Researcher: An arginine sits in a loop between a helix and a strand at this site on an antibiotic biosynthesis monooxygenase family protein from Actinomycetes. The binder is a nanobody, numbered sequentially along its chain.

The target is MSGPRAGEPVRVVLRMEIVPGREREFEELWLEIARTIGRSPANRGQVLARAGAMAGASVYYVYTDWTDEASFRAFETSPDHGENRRRLGPLRVGGEMTVTAVVHRLRGPA

The starting nanobody is DVQLVESGGGSVQAGGSLRLSCAASGKTSSLNLMGWFRQAPGKEREGVAAGLRYNGKTYYADSVKGRFTVSLDNAENTVYLQMNSLKPEDTALYYCAASYGFSVIDMRPSYMDYWGQGTQVTVSS

Co-folded model of the target and the binder:
């Protein structure tokens, strides 16, 4: 019911089902947008991952990490991200979002 | 590429009910948020009620909680607003709106990506 607590780092997970045949366009646009988002001091990282096709649509997962939920929500409602949303939206046939609190983070060997 | 068409507006006496409908056409599968705003003469457009397709969560303005119910019919790409116990202060032009976003944050007009032309609701005392 309640989301992350104040001050907790968050990982936002987006599952996106992409219009068949527009995968390359989506990946390119996402990267363009992600580079601009990555300049925000509150953004802690981003990953785009391909999960394969389901019911004819290519499924992608987007992971974005943020210093806290308040910072993510400020970004989510910003005018600049509104434009990002309008550019990406037509490429989807479905999607969902989950905001998670980061409880443990372990790095692999560097 | 998306059109929103409202219907169901009209005049009613205080205490009455109306049901608004909004049908979305075009490339609608990526629209997650569908809902209703209203604007009375001389006032700013305000969020009334909305629902998210992907998780079923809803939003209601405090002034309408318990009286209005928003519902989505995903198969028909239609959002409804059942308005009960109507009051003269509910008089306004009601707009259907839709967004690619995944959240019902404050129902700001700038969050919405498409708008209908509006349908008038008039509640007489």
């Amino acid at each position: 019911m309640s989301g992350p607590r104040a001050g907790e780092p968050v990982r936002v997970v987006l599952r996106m089902e992409i219009v068949p045949g527009r995968e390359r366009e989506f990946e390119e646009l996402w990267l363009e947008i992600a580079r601009t988002i990555g300049r925000s001091p509150a953004n802690r990282g981003q990953v785009l991952a391909r999960a394969g096709a389901m019911a004819g649509a290519s499924v992608y997962y987007v992971y974005t990490d943020w210093t806290d939920e308040a910072s993510f929500r400020a970004f989510e409602t910003s005018p600049d991200h509104g434009e990002n949303r309008r550019r990406l939206g037509p490429l989807r046939v479905g999607g969902e979002m989950t905001v998670t609190a980061v409880v443990h983070r372990l790095r692999g060997p560097a | 590429d998306v059109q929103l068409v409202e219907s169901g507006g009209g005049s009613v006496q205080a205490g009455g009910s109306l049901r608004l409908s909004c049908a979305a056409s075009g490339k609608t599968s990526s629209l997650n948020l569908m809902g209703w705003f209203r604007q009375a003469p001389g006032k700013e457009r305000e969020g009334v009620a909305a629902g998210l397709r992907y998780n079923g969560k809803t939003y209601y303005a405090d002034s309408v909680k318990g009286r209005f119910t928003v519902s989505l019919d995903n198969a028909e790409n239609t959002v409804y607003l059942q308005m009960n116990s109507l009051k003269p202060e509910d008089t306004a032009l009601y707009y259907c709106a839709a967004s690619y976003g995944f959240s019902v944050i404050d129902m700001r007009p700038s969050y919405m990506d498409y708008w209908g032309q509006g349908t008038q609701v008039t509640v007489s005392s």

Modeller: That arginine is target R92. All structures and outcomes here come from computation, not experiment. Mutations are always in the binder, and each variant is compared with the incumbent, the best design so far.

Researcher: Take S30G+V104L. S30 in CDR1 hydrogen-bonds to target G89 and R92, while V104 has no steady contact. Does the variant exceed, retain or fall short of the starting binding?

Modeller: It is predicted to exceed it, and becomes the incumbent. G30 only grazes the target and L104 makes no lasting contact, but binder Y54 shifts onto target V93, G94 and G95. Glycine may let the loops settle differently, though neither mutation is isolated.

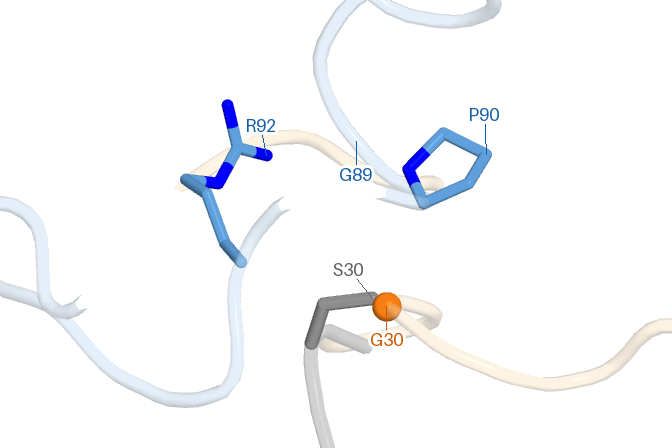
S30G beside target G89, P90 and R92, with the old side chain gray, the new orange and the target blue. Throughout, dashed lines are the polar contacts of just the one model drawn; the description keeps to bonds found in a majority of the models.

Researcher: Should I expect S29L+L52R+Y54S+F102L to boost binding? S29 and L52 touch little or nothing, Y54 lies on target V93 to G95, and F102 on L14, R92 and G95 to M97.

Modeller: No, expect a decline. S54 scarcely reaches the strand, and L102 trades target L14 and M97 for M16. Removing two rings together may cost too much packing.

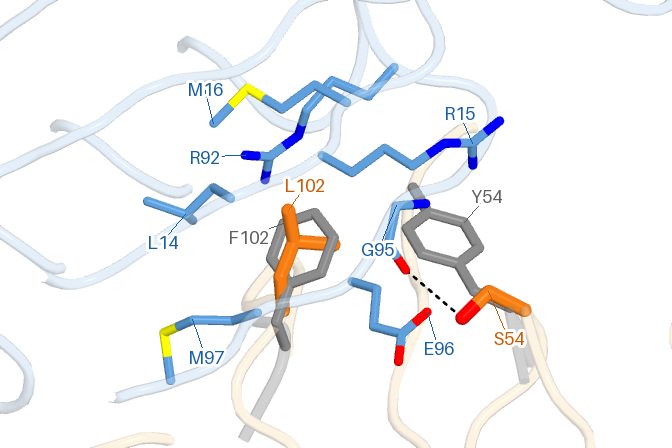
F102L and Y54S with target L14 to M16, R92 and G95 to M97.

Researcher: In CDR3, S103 hydrogen-bonds to target R73 and E76, and D113 forms salt bridges with R85 and R86. True or false: S103F+D113Y strengthens binding.

Modeller: False; predicted binding gets much weaker. F103 packs on target M97 and Y113 hydrogen-bonds to E83, but the salt bridges go. A neutral ring probably suits paired arginines less than a carboxylate does.

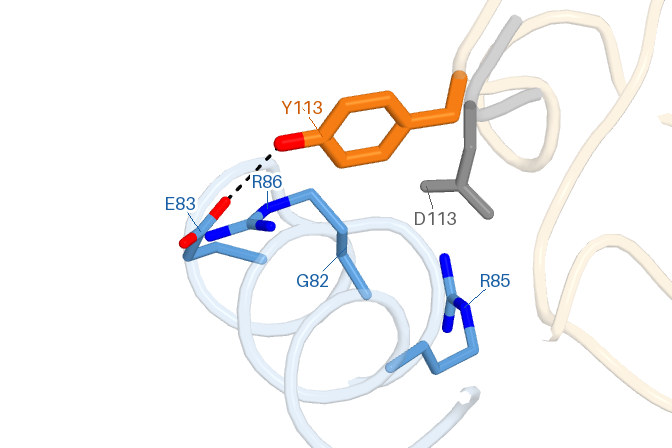
D113Y with target G82, E83, R85 and R86.

Researcher: Label S29L+F102L+I105P+S110A as gain, loss or neutral. S29 and S110 skim the target, F102 covers the patch around target G95, and I105 rests on R73.

Modeller: A predicted gain, so all four carry forward. L29 packs on target V19, A110 on T77, P105 on R73, and L102 on just R92 and G95. Binder N32 and Y54 gain hydrogen bonds to target V93 and E17, while S103 loses its pair. The new nonpolar contacts may help, but S29L and F102L also appeared in a losing variant, so context seems to matter.

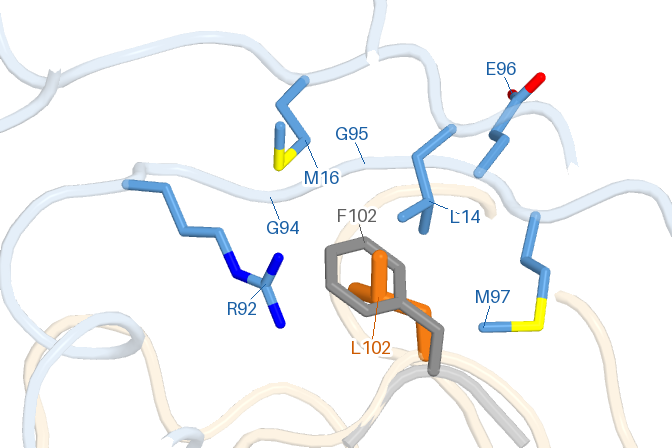
F102L with target L14, M16, R92 and G94 to M97.

Researcher: Please tell me whether Y100D+Y111R improves affinity. Y100 lies across target R85, R86, G89 and P90, its backbone bonded to R92; Y111 packs on E76 and T77 and hydrogen-bonds to E76.

Modeller: No, predicted affinity drops sharply, and the binder has no reliable placement. The charges look complementary, but presumably cannot replace the rings' broad contact with the helix.

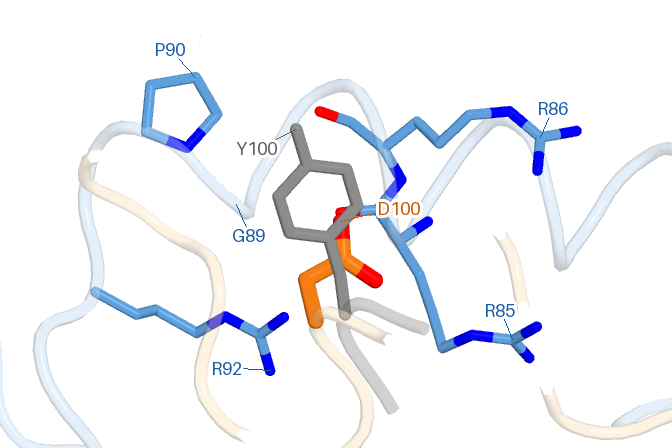
Y100D with target R85, R86, G89, P90 and R92.

Researcher: Does S99D+L102F bind less or more avidly than the incumbent? S99 brushes target R85, and L102 sits on R92 and G95.

Modeller: Less avidly, as modelled. D99 forms a salt bridge with R85 and F102 regains its wider patch, but binder N32 and Y54 lose their hydrogen bonds. The added contacts may come at the expense of fit elsewhere.

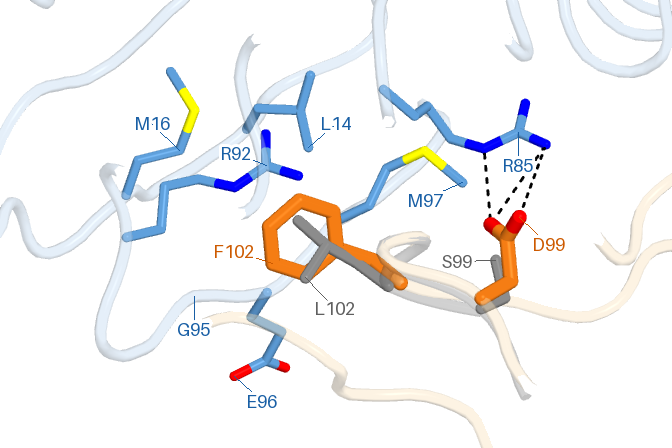
L102F and S99D with target L14, M16, R85, R92 and G95 to M97.

Researcher: L102I+A110M changes that same leucine and the alanine on target T77. Does it retain, exceed or fall short of the incumbent's binding?

Modeller: It falls far short in the prediction. I102 leaves target R92 for L14, E96 and M97, M110 stays on T77, and the same hydrogen bonds vanish. Branching near the backbone at 102, or bulk at 110, may displace CDR3.

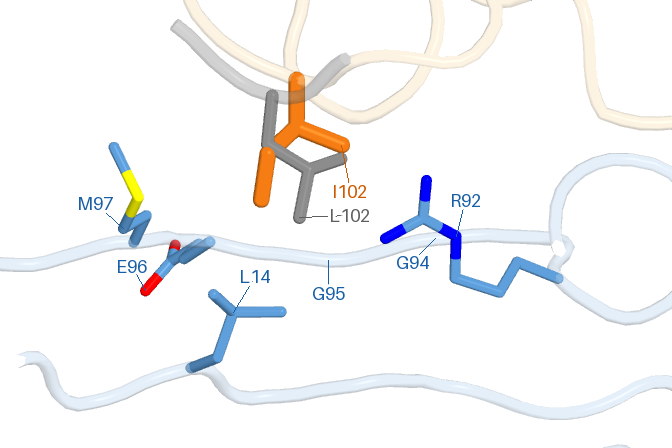
L102I with target L14, R92 and G94 to M97.

Researcher: G30 is in faint contact with target G89 and R92, and Y114 with R86. Should I expect a boost from G30D+Y114W?

Modeller: No, expect a steep decline. W114 packs on R86, but D30 finds no partner, and binder N32 and Y54 again lose their bonds. Giving up glycine's flexibility could be the cost.

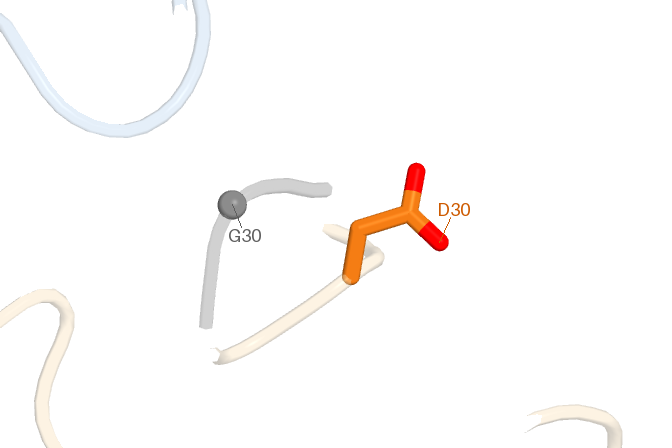
G30D, with the old binder laid onto the new pose and no target residue near enough to draw.

Researcher: True or false: Y100D+L102E strengthens binding. It replaces the tyrosine on the target helix and the leucine on target R92 and G95.

Modeller: False; predicted binding is far weaker, with no dependable pose. Despite the nearby arginines, these positions probably need packing surface more than negative charge.

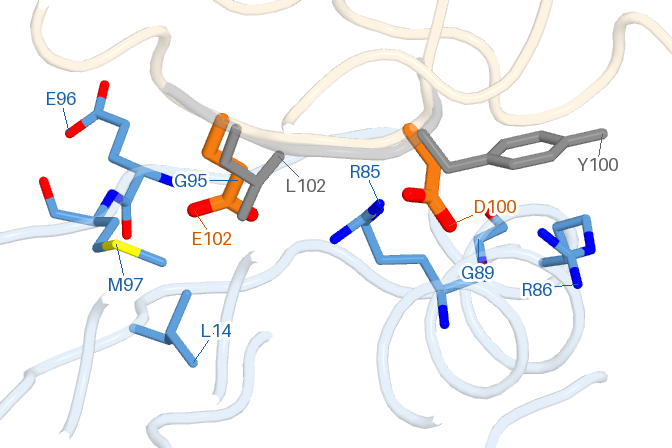
L102E and Y100D laid onto the earlier pose, with target L14, R85, R86, G89 and G95 to M97.

Researcher: Is R108D+Y111E a gain, a loss or neutral? R108 grazes target R73 and T77, and Y111 hydrogen-bonds to E76.

Modeller: A computed loss. D108 hardly touches T77. E111 keeps the packing but puts its negative charge beside target E76, likely swapping a hydrogen bond for repulsion.

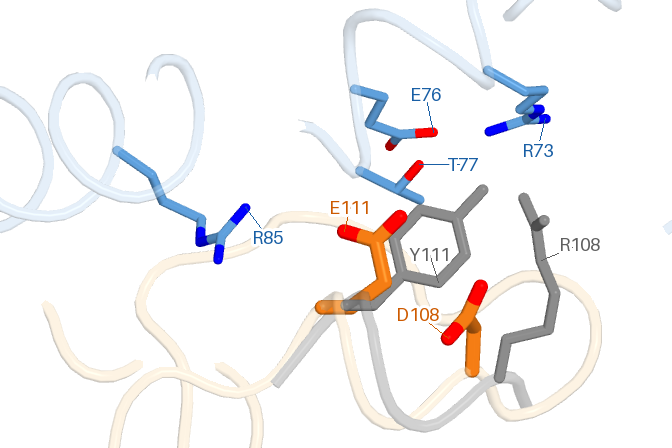
Y111E and R108D with target R73, E76, T77 and R85.

Researcher: Could you tell me whether Y54V+Y111H improves affinity? Y54 meets target E17 and V93 to G95, and Y111 meets E76 and T77.

Modeller: No, modelled affinity drops greatly, and no convincing complex emerges. Shrinking both tyrosines may loosen the hold on strand and helix together, though their shares cannot be separated.

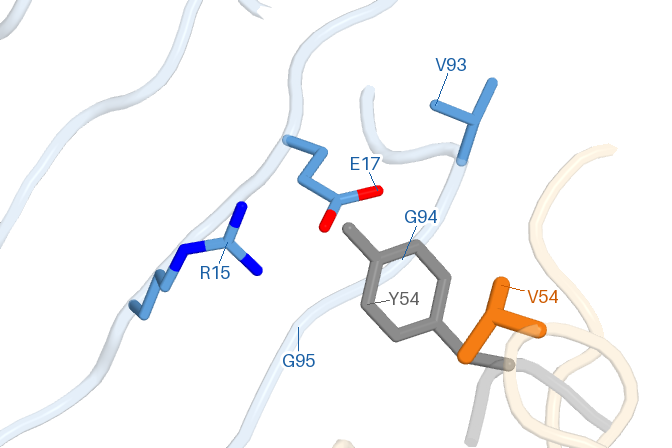
Y54V with target R15, E17 and V93 to G95.

Researcher: In L29D+Y54W+S99T+D113S, the old residues contact target V19, the E17 and V93 region, R85 lightly, and R85 by salt bridge, respectively. Does it bind less or more avidly?

Modeller: Less avidly, by prediction. W54 still covers the strand but misses E17, and T99 changes little. D29 leaves V19 and S113 loses the salt bridge, either of which could explain the decline.

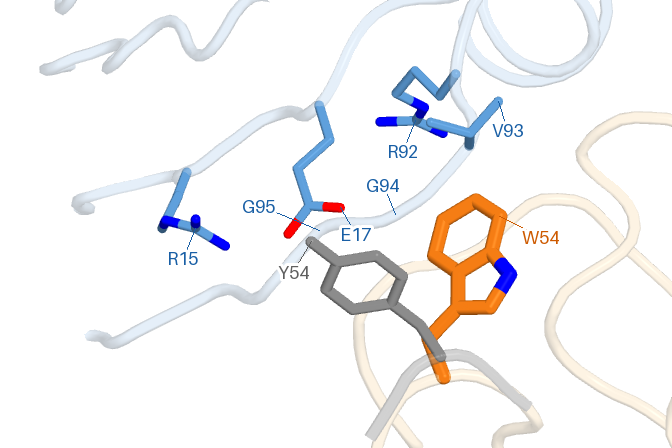
Y54W with target R15, E17 and R92 to G95.

Researcher: Does L33I+Y54S+G101S+R108S retain, exceed or fall short of the incumbent's binding? L33 has no steady contact, Y54 lies on the target strand, G101 skims target R85 and R92, and R108 skims R73 and T77.

Modeller: It is predicted to roughly retain it, so the incumbent stays. S54 nearly leaves the target, while binder S103 hydrogen-bonds to target R73 and packs on M97. That may compensate, and it suggests Y54 is not indispensable.

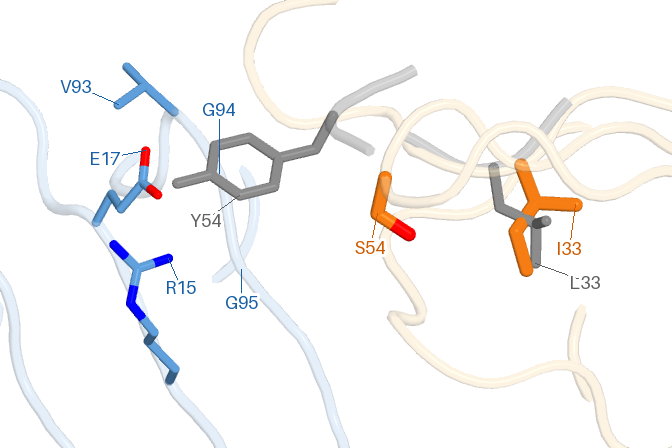
Y54S and L33I with target R15, E17 and V93 to G95.

Researcher: Should Y54L+S99M+S103T+P105Y boost binding? Besides Y54 on the strand, it changes P105 on target R73, and two serines lightly touching R85 and the R73 region.

Modeller: No, expect a large decline, with no trustworthy pose. Three larger side chains may crowd CDR3, but there are no contacts to confirm that.

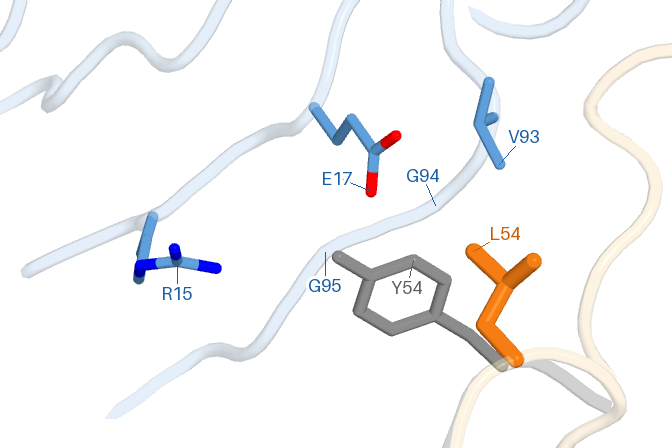
Y54L laid onto the earlier pose, with target R15, E17 and V93 to G95.

Researcher: True or false: L52M+G101S strengthens binding. L52 has no lasting contact, and G101 just brushes target R85 and R92.

Modeller: True, predicted binding improves, and this becomes the incumbent. Neither new residue makes a firm contact, but binder S103 again engages target R73 and M97. Both G101S variants show this, hinting that the serine shapes the loop, though L52M may contribute.

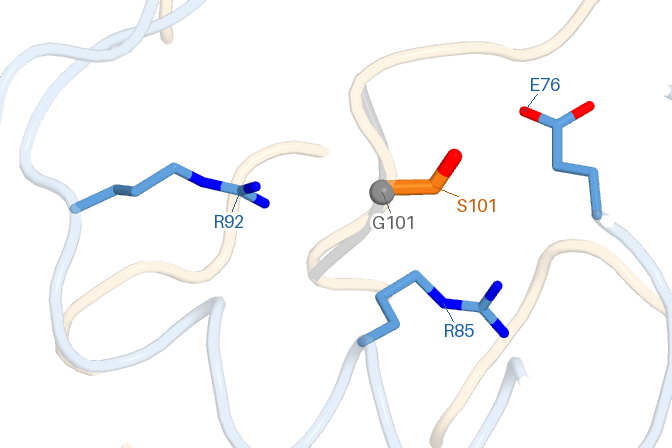
G101S with target E76, R85 and R92.

Researcher: How would you label G30L+Y100L: gain, loss or neutral? G30 grazes target G89 and R92, and Y100 spans R85 to P90.

Modeller: A large predicted loss. L30 has no steady contact. L100 keeps R85, R86 and the backbone bond to R92 but misses G89 and P90, and binder D113 loses target R86. Leucine probably covers too little of the helix, though losing G30 may also count.

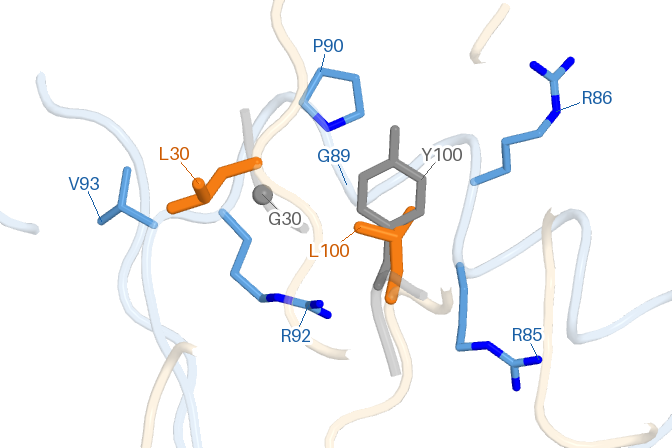
Y100L and G30L with target R85, R86, G89, P90, R92 and V93.

Researcher: Which design is best overall, and what does this target want?

Modeller: The best carries S29L+S30G+L52M+G101S+F102L+V104L+I105P+S110A. It is predicted to bind far better than the start, with a confidently modelled interface.

Its sequence is DVQLVESGGGSVQAGGSLRLSCAASGKTLGLNLMGWFRQAPGKEREGVAAGMRYNGKTYYADSVKGRFTVSLDNAENTVYLQMNSLKPEDTALYYCAASYSLSLPDMRPAYMDYWGQGTQVTVSS

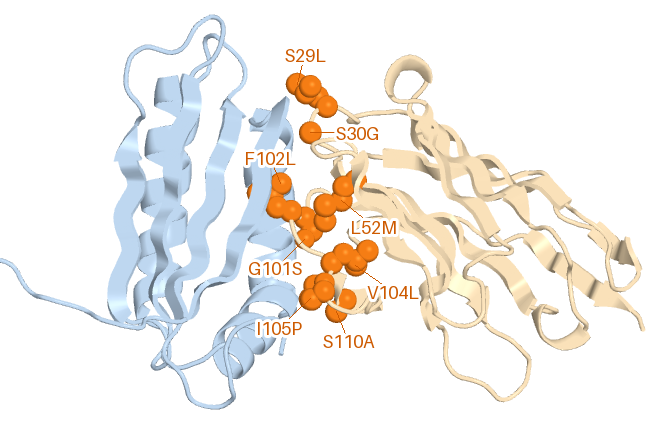
The final complex, target pale blue and binder pale orange, with side chains that differ from the start as orange spheres.

Modeller: The predictions favor tyrosine at binder 100 across the target helix from R85 to P90, aspartate at 113 against R85 and R86, and tyrosine at 111 on E76 and T77. They favor leucine at 102 on target R92 and G95, leucine at 29 on V19, and compact residues at 103, 105 and 110 near R73 and T77. Tyrosine at 54 suits the target's V93 to G95, with some latitude, while glycine at 30 and serine at 101 seem to help indirectly.

Since mutations always come in groups, each preference is an inference. The predictions argue against acids at 100, 102 or 111, bulk at 30 or 103, and giving up the charge at 113, however many arginines or extra contacts a change appears to reach.